The target is transcription antitermination factor NusB from Erysipelothrix sp.

Target sequence: MIRQNERENAMIYLYQMLVKAEAKIEDILGDDGLLSDDFSGVIDNVLENIRNYRTLLDQQLIDWTFERLGFIEQAILLLALAEQKVLDTPKSVIIDEAIILSKKFSDEDSYKLVNATLDKVIQ

Starting minibinder sequence: SVEALKKLQEEIADFFIEQFRKVKKDKSLTKEEKRKISRPYLDIMLKLLNAIDKVIRELERAQ

Computed backbone of the complex, before any changes:
Amino acid sequence: MIRQNERENAMIYLYQMLVKAEAKIEDILGDDGLLSDDFSGVIDNVLENIRNYRTLLDQQLIDWTFERLGFIEQAILLLALAEQKVLDTPKSVIIDEAIILSKKFSDEDSYKLVNATLDKVIQ
Amino acid sequence: SVEALKKLQEEIADFFIEQFRKVKKDKSLTKEEKRKISRPYLDIMLKLLNAIDKVIRELERAQ
Repeated sequence: MIRQNERENAMIYLYQMLVKAEAKIEDILGDDGLLSDDFSGVIDNVLENIRNYRTLLDQQLIDWTFERLGFIEQAILLLALAEQKVLDTPKSVIIDEAIILSKKFSDEDSYKLVNATLDKVIQ
Repeated sequence: SVEALKKLQEEIADFFIEQFRKVKKDKSLTKEEKRKISRPYLDIMLKLLNAIDKVIRELERAQ
């Protein structure tokens, strides 16, 4: 439950960053705010590696590019990749939690794309 | 227009970033109080920005 809320908040901050292409980590992330130290580190990882993550995701998307995805889907995929790197969360947990976020915040069928993409990109 | 909607989307994001910044800087608040104040703002921000995003994506598909 607590970690689920942190993933939700991290996704929302990433969504905000995707809408506004300005990197102000100190203004959005904080130990006093809505993110723990763990998920503040996940956000930092996304911001530092976003170009590499976009390239990796573009290679695995069929008939789509990363930029054509809605910002919710973009945020979910980036969060999942970064969480794997920073927190060493098991693949099955990362995918299950990403599907939960997709069903809660995105279109009903978007979870299928999220599942298929992450299954291919997460080792 | 699509350009106007994208600009509005950014302006709304800027508004909420400033609100989160004000809460973060308020040293009179505990960590839990900051969370309670900020959470409704996050919820509203997501609804507004996502609604705009859906319209933008729909208009771009029509082109």

All structures and outcomes here are computed predictions, and none has been tested by experiment.

## Design 1: S38->Y, M45->S

On the binder's second helix, S38 rests against target L34, and M45 against target Q16. The double variant shows essentially unchanged predicted binding, so the starting design remains the parent. Y38 adds a hydrogen bond to target D32, while S45 trades packing for a hydrogen bond to Q16. The substitutions may be neutral or may cancel out.

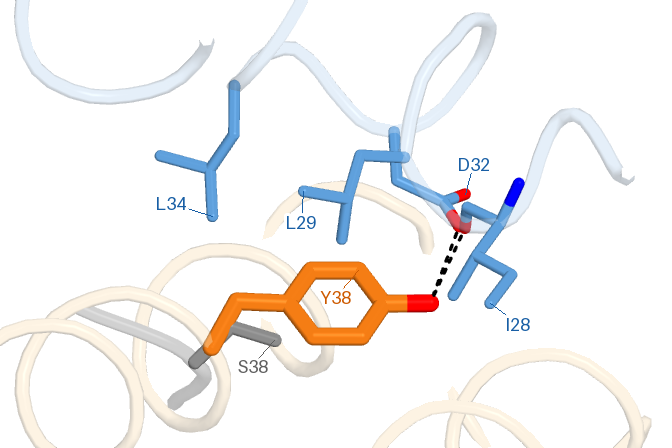
S38->Y beside target D32 and L34, with the old side chain gray, the new one orange and target residues blue. In every panel, a dashed line is a polar contact in that particular model; the text counts only contacts that most of the models share.

## Design 2: K34->R, L42->Q

Binder K34 lies against target D32, and L42 against target I12 and L34. These substitutions make for about as good a predicted binder, and the parent stays. Both new side chains only graze the target, and binder R39 loses its salt bridge to target E8. The contacts do not explain why this is tolerated.

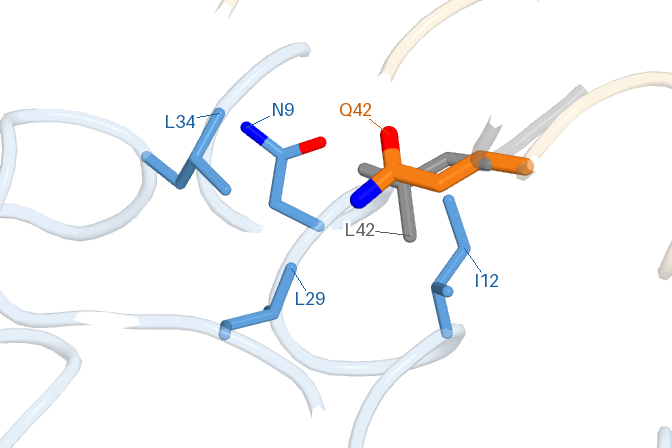
L42->Q near target I12, L29 and L34.

## Design 3: F20->R, D53->E

Binder F20, on the first helix, hardly reaches target Q16. D53, on the second, contacts target F71 and hydrogen-bonds to its backbone. With both substitutions, predicted binding improves, and this becomes the parent.

R20 hydrogen-bonds to target Y13, Q16 and the I28 backbone, while E53 keeps the F71 contacts and adds target G70. Arginine's long reach and several donors plausibly suit these polar groups, though neither substitution is tested alone.

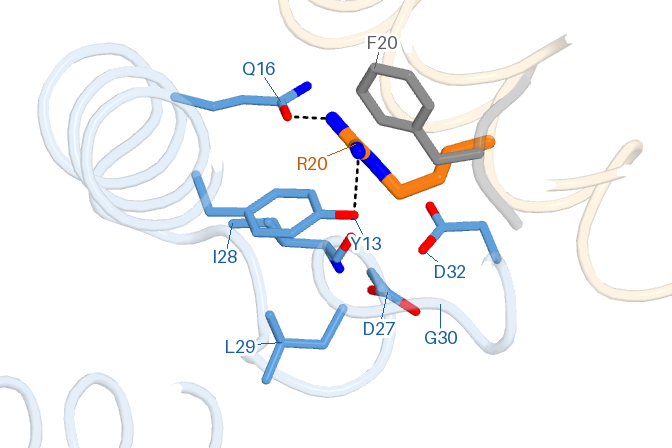
F20->R among target Y13, Q16 and I28.

## Design 4: L46->E, L49->F

Binder L46 sits among target I12, Y15, I72 and F105, and nearby L49 touches target Y15 and V19. The pair is predicted to destabilize the complex severely and is dropped. No reliable pose emerges. Burying a carboxylate in a hydrophobic patch is a likely cost, although the bulk of F49 could also contribute.

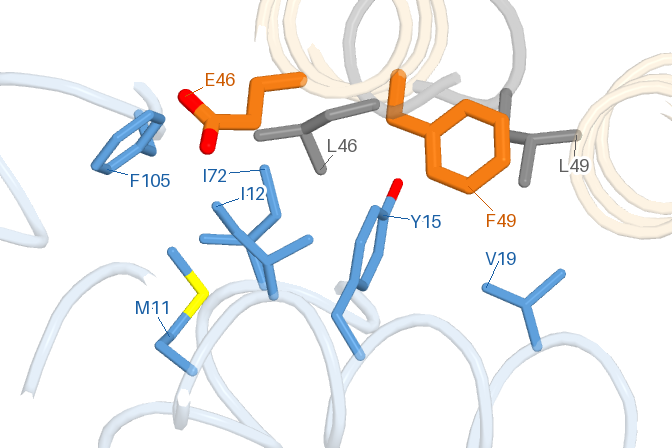
L46->E and L49->F with target I12, Y15, V19, I72 and F105.

## Design 5: D14->K, R21->L

On the first helix, binder D14 forms a salt bridge with target K20, and R21 another with target D27. The variant shows greatly reduced predicted binding and is discarded. Its placement on the target is uncertain. Losing both charge pairs, and putting one lysine opposite another, probably accounts for this.

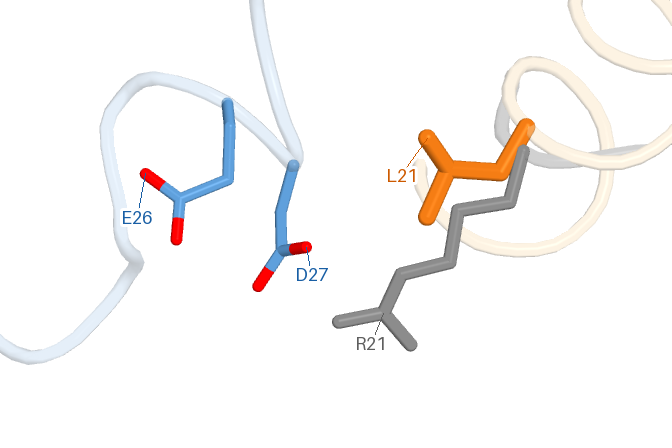
R21->L, laid onto the parent's pose, beside target E26 and D27.

## Design 6: L42->P, N50->D

Binder L42 contacts target I12, Y13 and L34. N50 touches target I72, and its backbone hydrogen-bonds to target Y15. The substitutions make for a worse predicted binder and are not kept. There is no dependable pose, but proline may disrupt the second helix, and aspartate may be ill-suited beside nonpolar I72.

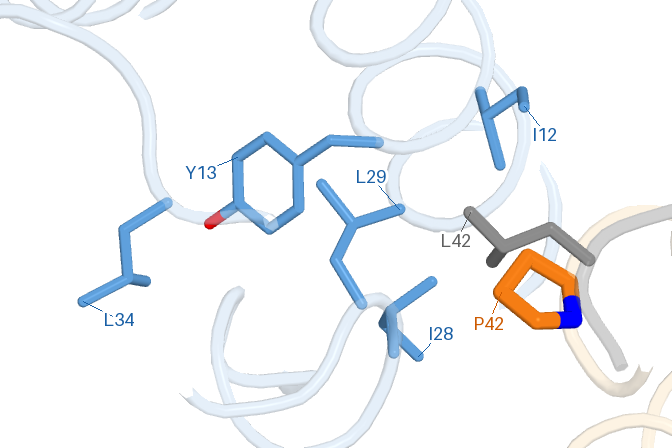
L42->P near target I12, Y13 and L34.

## Design 7: F16->M

Binder F16, on the first helix, only brushes target Q16. With F16->M, predicted binding weakens, so phenylalanine stays. Methionine lies more closely against Q16, but binder I17 loses its own contact there, and binder K31 loses a salt bridge to target D31. The local gain seems to come at the expense of the wider fit.

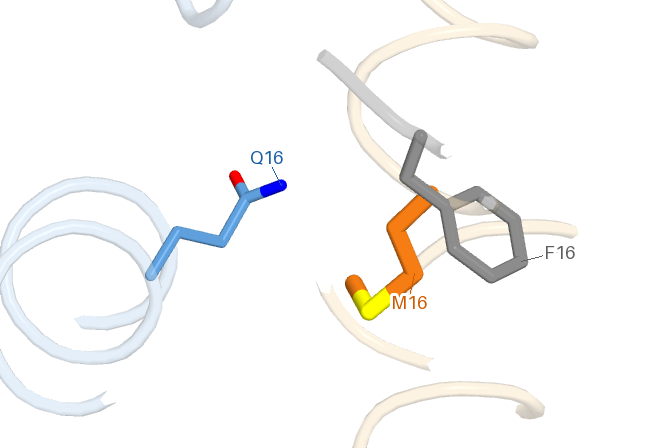
F16->M beside target Q16.

## Design 8: N50->H

Binder N50 lies against target I72, with its backbone bonded to target Y15. Histidine is predicted to stabilize the complex greatly, giving a new parent.

H50 has the same partners, so its contacts alone do not explain the gain. Its ring may cover I72 better or subtly reseat the binder. Elsewhere, the backbone of binder A13 gains a hydrogen bond to target Q16.

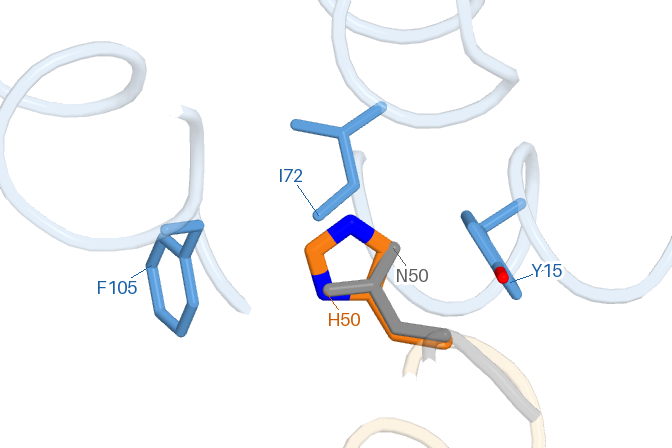
N50->H with target Y15, I72 and F105.

## Design 9: R20->I

Binder R20 leans on target Y13 and hydrogen-bonds to target Q16. The R20->I variant shows reduced predicted binding, and arginine is retained. Isoleucine touches target I28 and L34 instead. Its side chain cannot hydrogen-bond, and the new nonpolar contacts apparently fail to compensate.

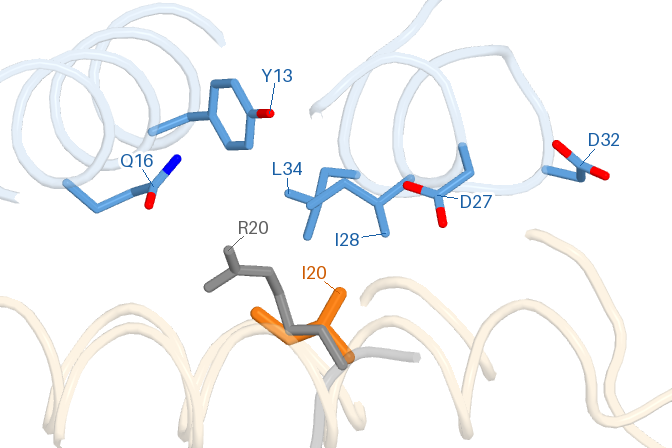
R20->I among target Y13, Q16, I28 and L34.

## Design 10: L46->W, K54->R

Binder L46 nestles against target I12, Y15 and F105, while K54 just reaches target D107. The pair makes for a poorer predicted binder and is set aside. W46 additionally touches target M11 and I72, and R54 finds no steady partner. The large indole may displace the binder, since contacts on the first helix also change, but its effect is not isolated.

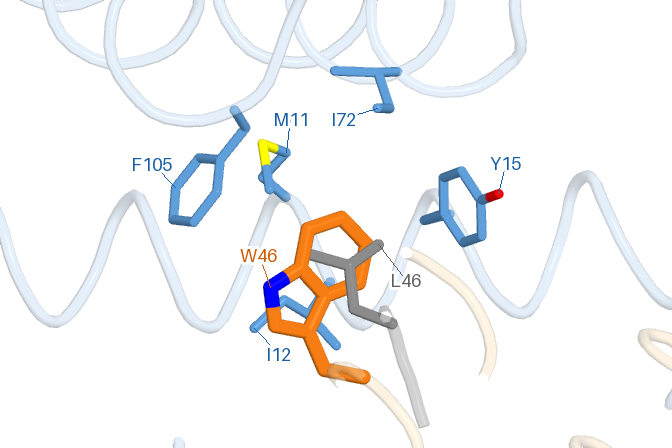
L46->W among target M11, I12, Y15, I72 and F105.

## Design 11: Q9->V, L46->I

Binder Q9, on the first helix, contacts target V19, and L46 meets target I12, Y15 and F105. With these substitutions, predicted binding weakens sharply, and the parent stands. V9 scarcely reaches V19, and I46 loses target I12 while gaining M11 and I72. Both new residues branch next to the backbone, which may suit the helices and their packing less well.

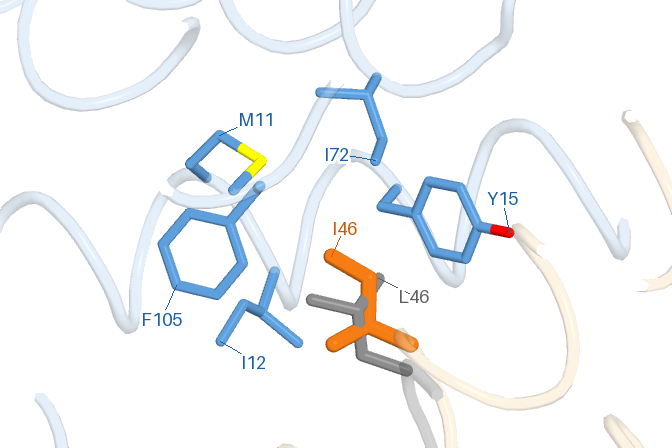
L46->I among target M11, I12, Y15, I72 and F105.

## Design 12: R20->P, R57->K

Binder R20 engages target Y13 and Q16. R57, late in the second helix, hydrogen-bonds to the backbone of target L69 and touches G70 in the same loop. The pair strongly destabilizes the modelled complex and is rejected. Both new residues make only glancing contact. Lost hydrogen bonds and a proline within the first helix are plausible causes.

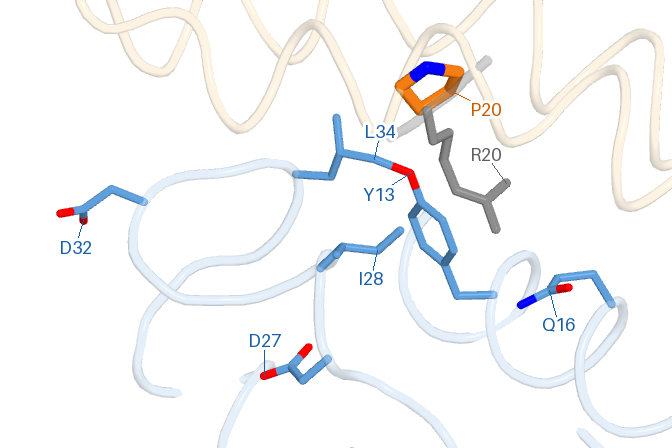
R20->P near target Y13, Q16 and L34.

## Design 13: E10->Q, S38->I

Binder E10 sits near the like charge of target E22. S38 touches target D32 and L34 and hydrogen-bonds to the D32 backbone. The variant shows improved predicted binding and becomes the parent.

Q10 hydrogen-bonds to target K20 and the V19 backbone, while I38 gives up its hydrogen bond but keeps both neighbours. Relief of charge repulsion, more nonpolar surface against L34, or both could be responsible.

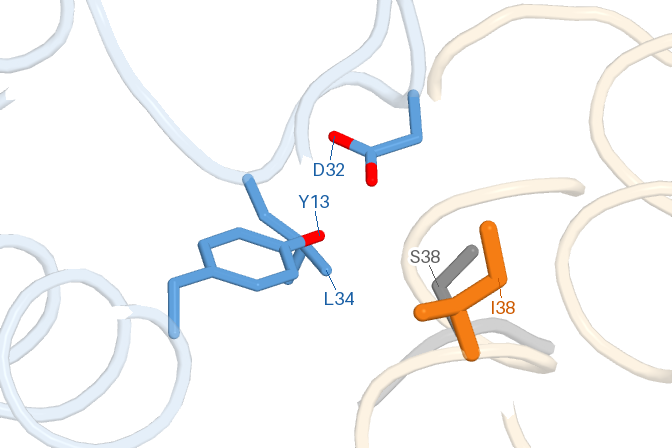
S38->I beside target Y13, D32 and L34.

## Design 14: M45->L

Binder M45 rests on target Q16. Leucine makes for a worse predicted binder, so methionine stays. L45 still touches Q16, and the contacts offer no explanation for the loss.

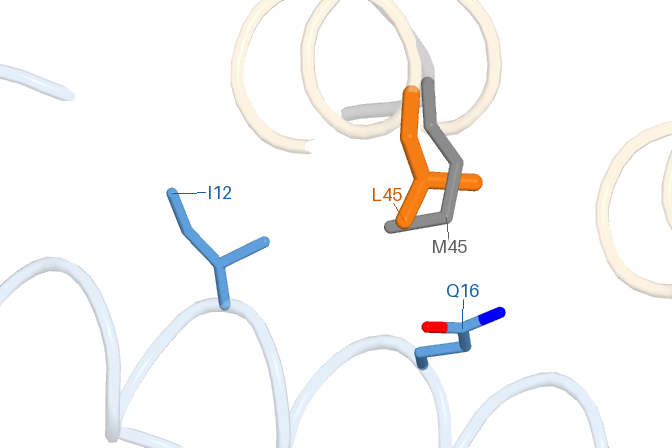
M45->L near target I12 and Q16.

## Design 15: L42->A, M45->Q

Binder L42 now lies against target I12 and Y13, and M45, one turn along, against target Q16. With both replaced, predicted binding falls steeply, and neither change is kept. A42 and Q45 only skim the target, and binder I17 also loses contact with Q16. Removing two neighbouring hydrophobic side chains may cost too much, although each position has tolerated a polar residue in an earlier pair.

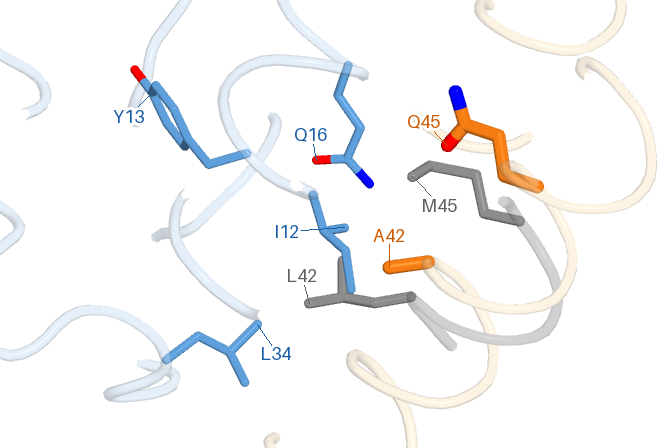
L42->A and M45->Q with target I12, Y13 and Q16.

## Design 16: L42->V, E53->L

Binder L42 contacts target I12 and Y13, while E53 hydrogen-bonds to target Y15 and the F71 backbone. The substitutions are predicted to destabilize the complex greatly and are dropped. The variant cannot be placed with confidence. Leucine cannot supply glutamate's hydrogen bonds and valine has less reach than leucine, so either could contribute.

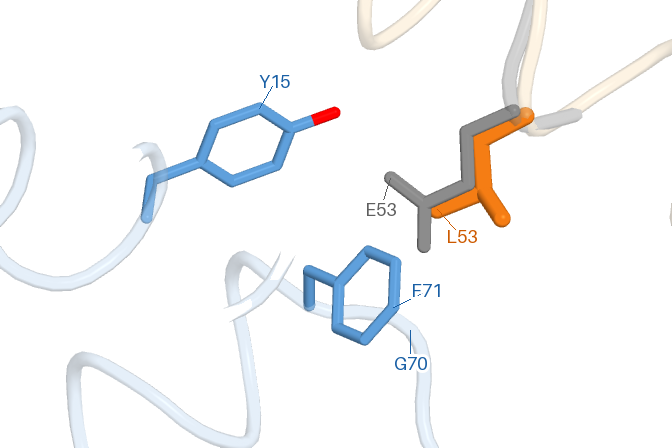
E53->L, laid onto the parent's pose, near target Y15, G70 and F71.

## Design 17: K24->R

Binder K24, on the first helix, hydrogen-bonds to the backbones of target I28 and L29 and touches G30 and D32 in the adjoining loop. The K24->R variant shows improved predicted binding and is carried forward.

Arginine keeps these contacts and adds a hydrogen bond to target Y13 and a salt bridge with D32. Its broad guanidinium group probably serves more partners at once than lysine's single amine can.

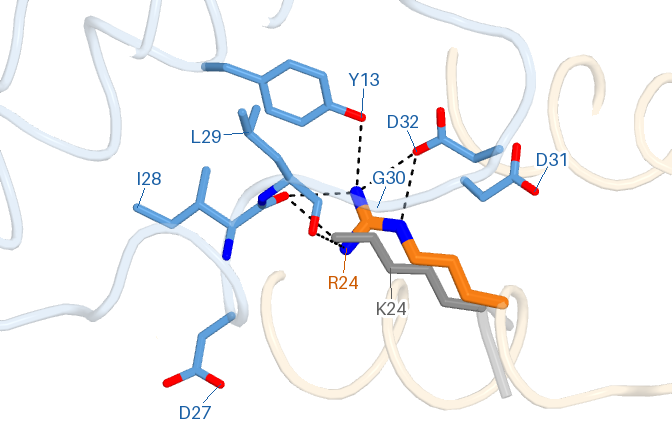
K24->R among target Y13, I28, L29, G30 and D32.

## Design 18: Q10->E, E53->A

Binder Q10 hydrogen-bonds to target K20 and the V19 backbone, and E53 to target Y15 and the F71 backbone. The pair makes for a far worse predicted binder and is discarded. Both positions keep only marginal contact. The missing hydrogen bonds are a likely cause, though the two effects cannot be separated.

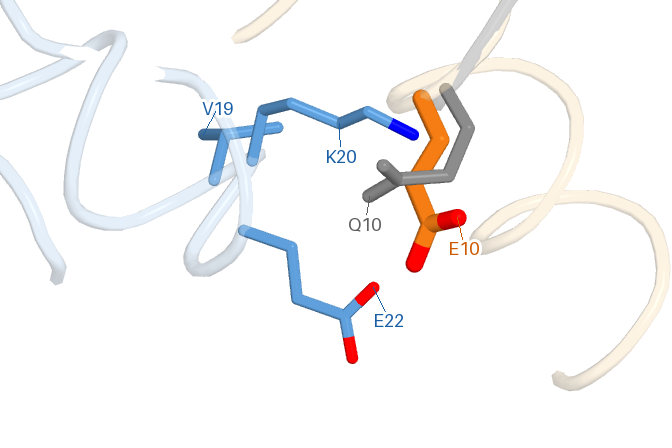
Q10->E near target V19, K20 and E22.

## What the predictions favor

Design 17 is the best overall, with far better predicted binding than the start. It carries E10->Q, F20->R, K24->R, S38->I, N50->H and D53->E.

Final sequence: SVEALKKLQQEIADFFIEQRRKVRKDKSLTKEEKRKIIRPYLDIMLKLLHAIEKVIRELERAQ

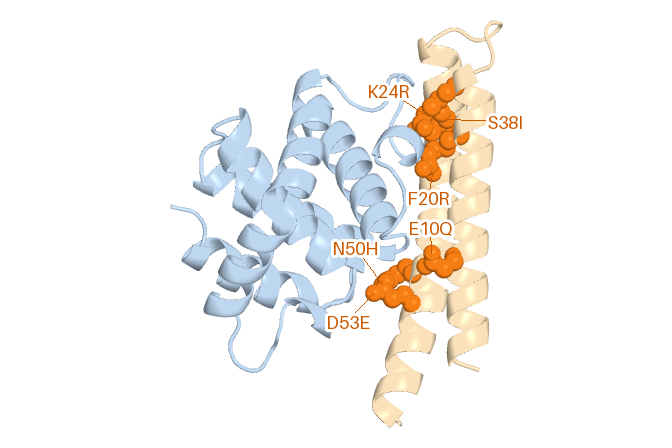
The final complex, with the target pale blue, the binder pale orange and side chains that differ from the start as orange spheres.

On the binder's first helix, the predictions favor long hydrogen-bond donors: R20 for target Y13 and Q16, and R24 for Y13 and the acidic loop around target D32. Paired substitutions also point to neutral glutamine at binder position 10 and to retaining D14 and R21.

On the second helix, they favor histidine at 50 beside target I72, and methionine over leucine at 45. Less directly, they support leucine at 46 in the patch formed by target I12, Y15, I72 and F105, hydrophobic residues at binder positions 38, 42 and 49, and binder E53 and R57 for hydrogen bonds to the target backbone.

They argue against proline in either helix, charge or extra bulk in the hydrophobic patch, and nonpolar replacements for the hydrogen-bonding side chains at binder positions 20 and 53.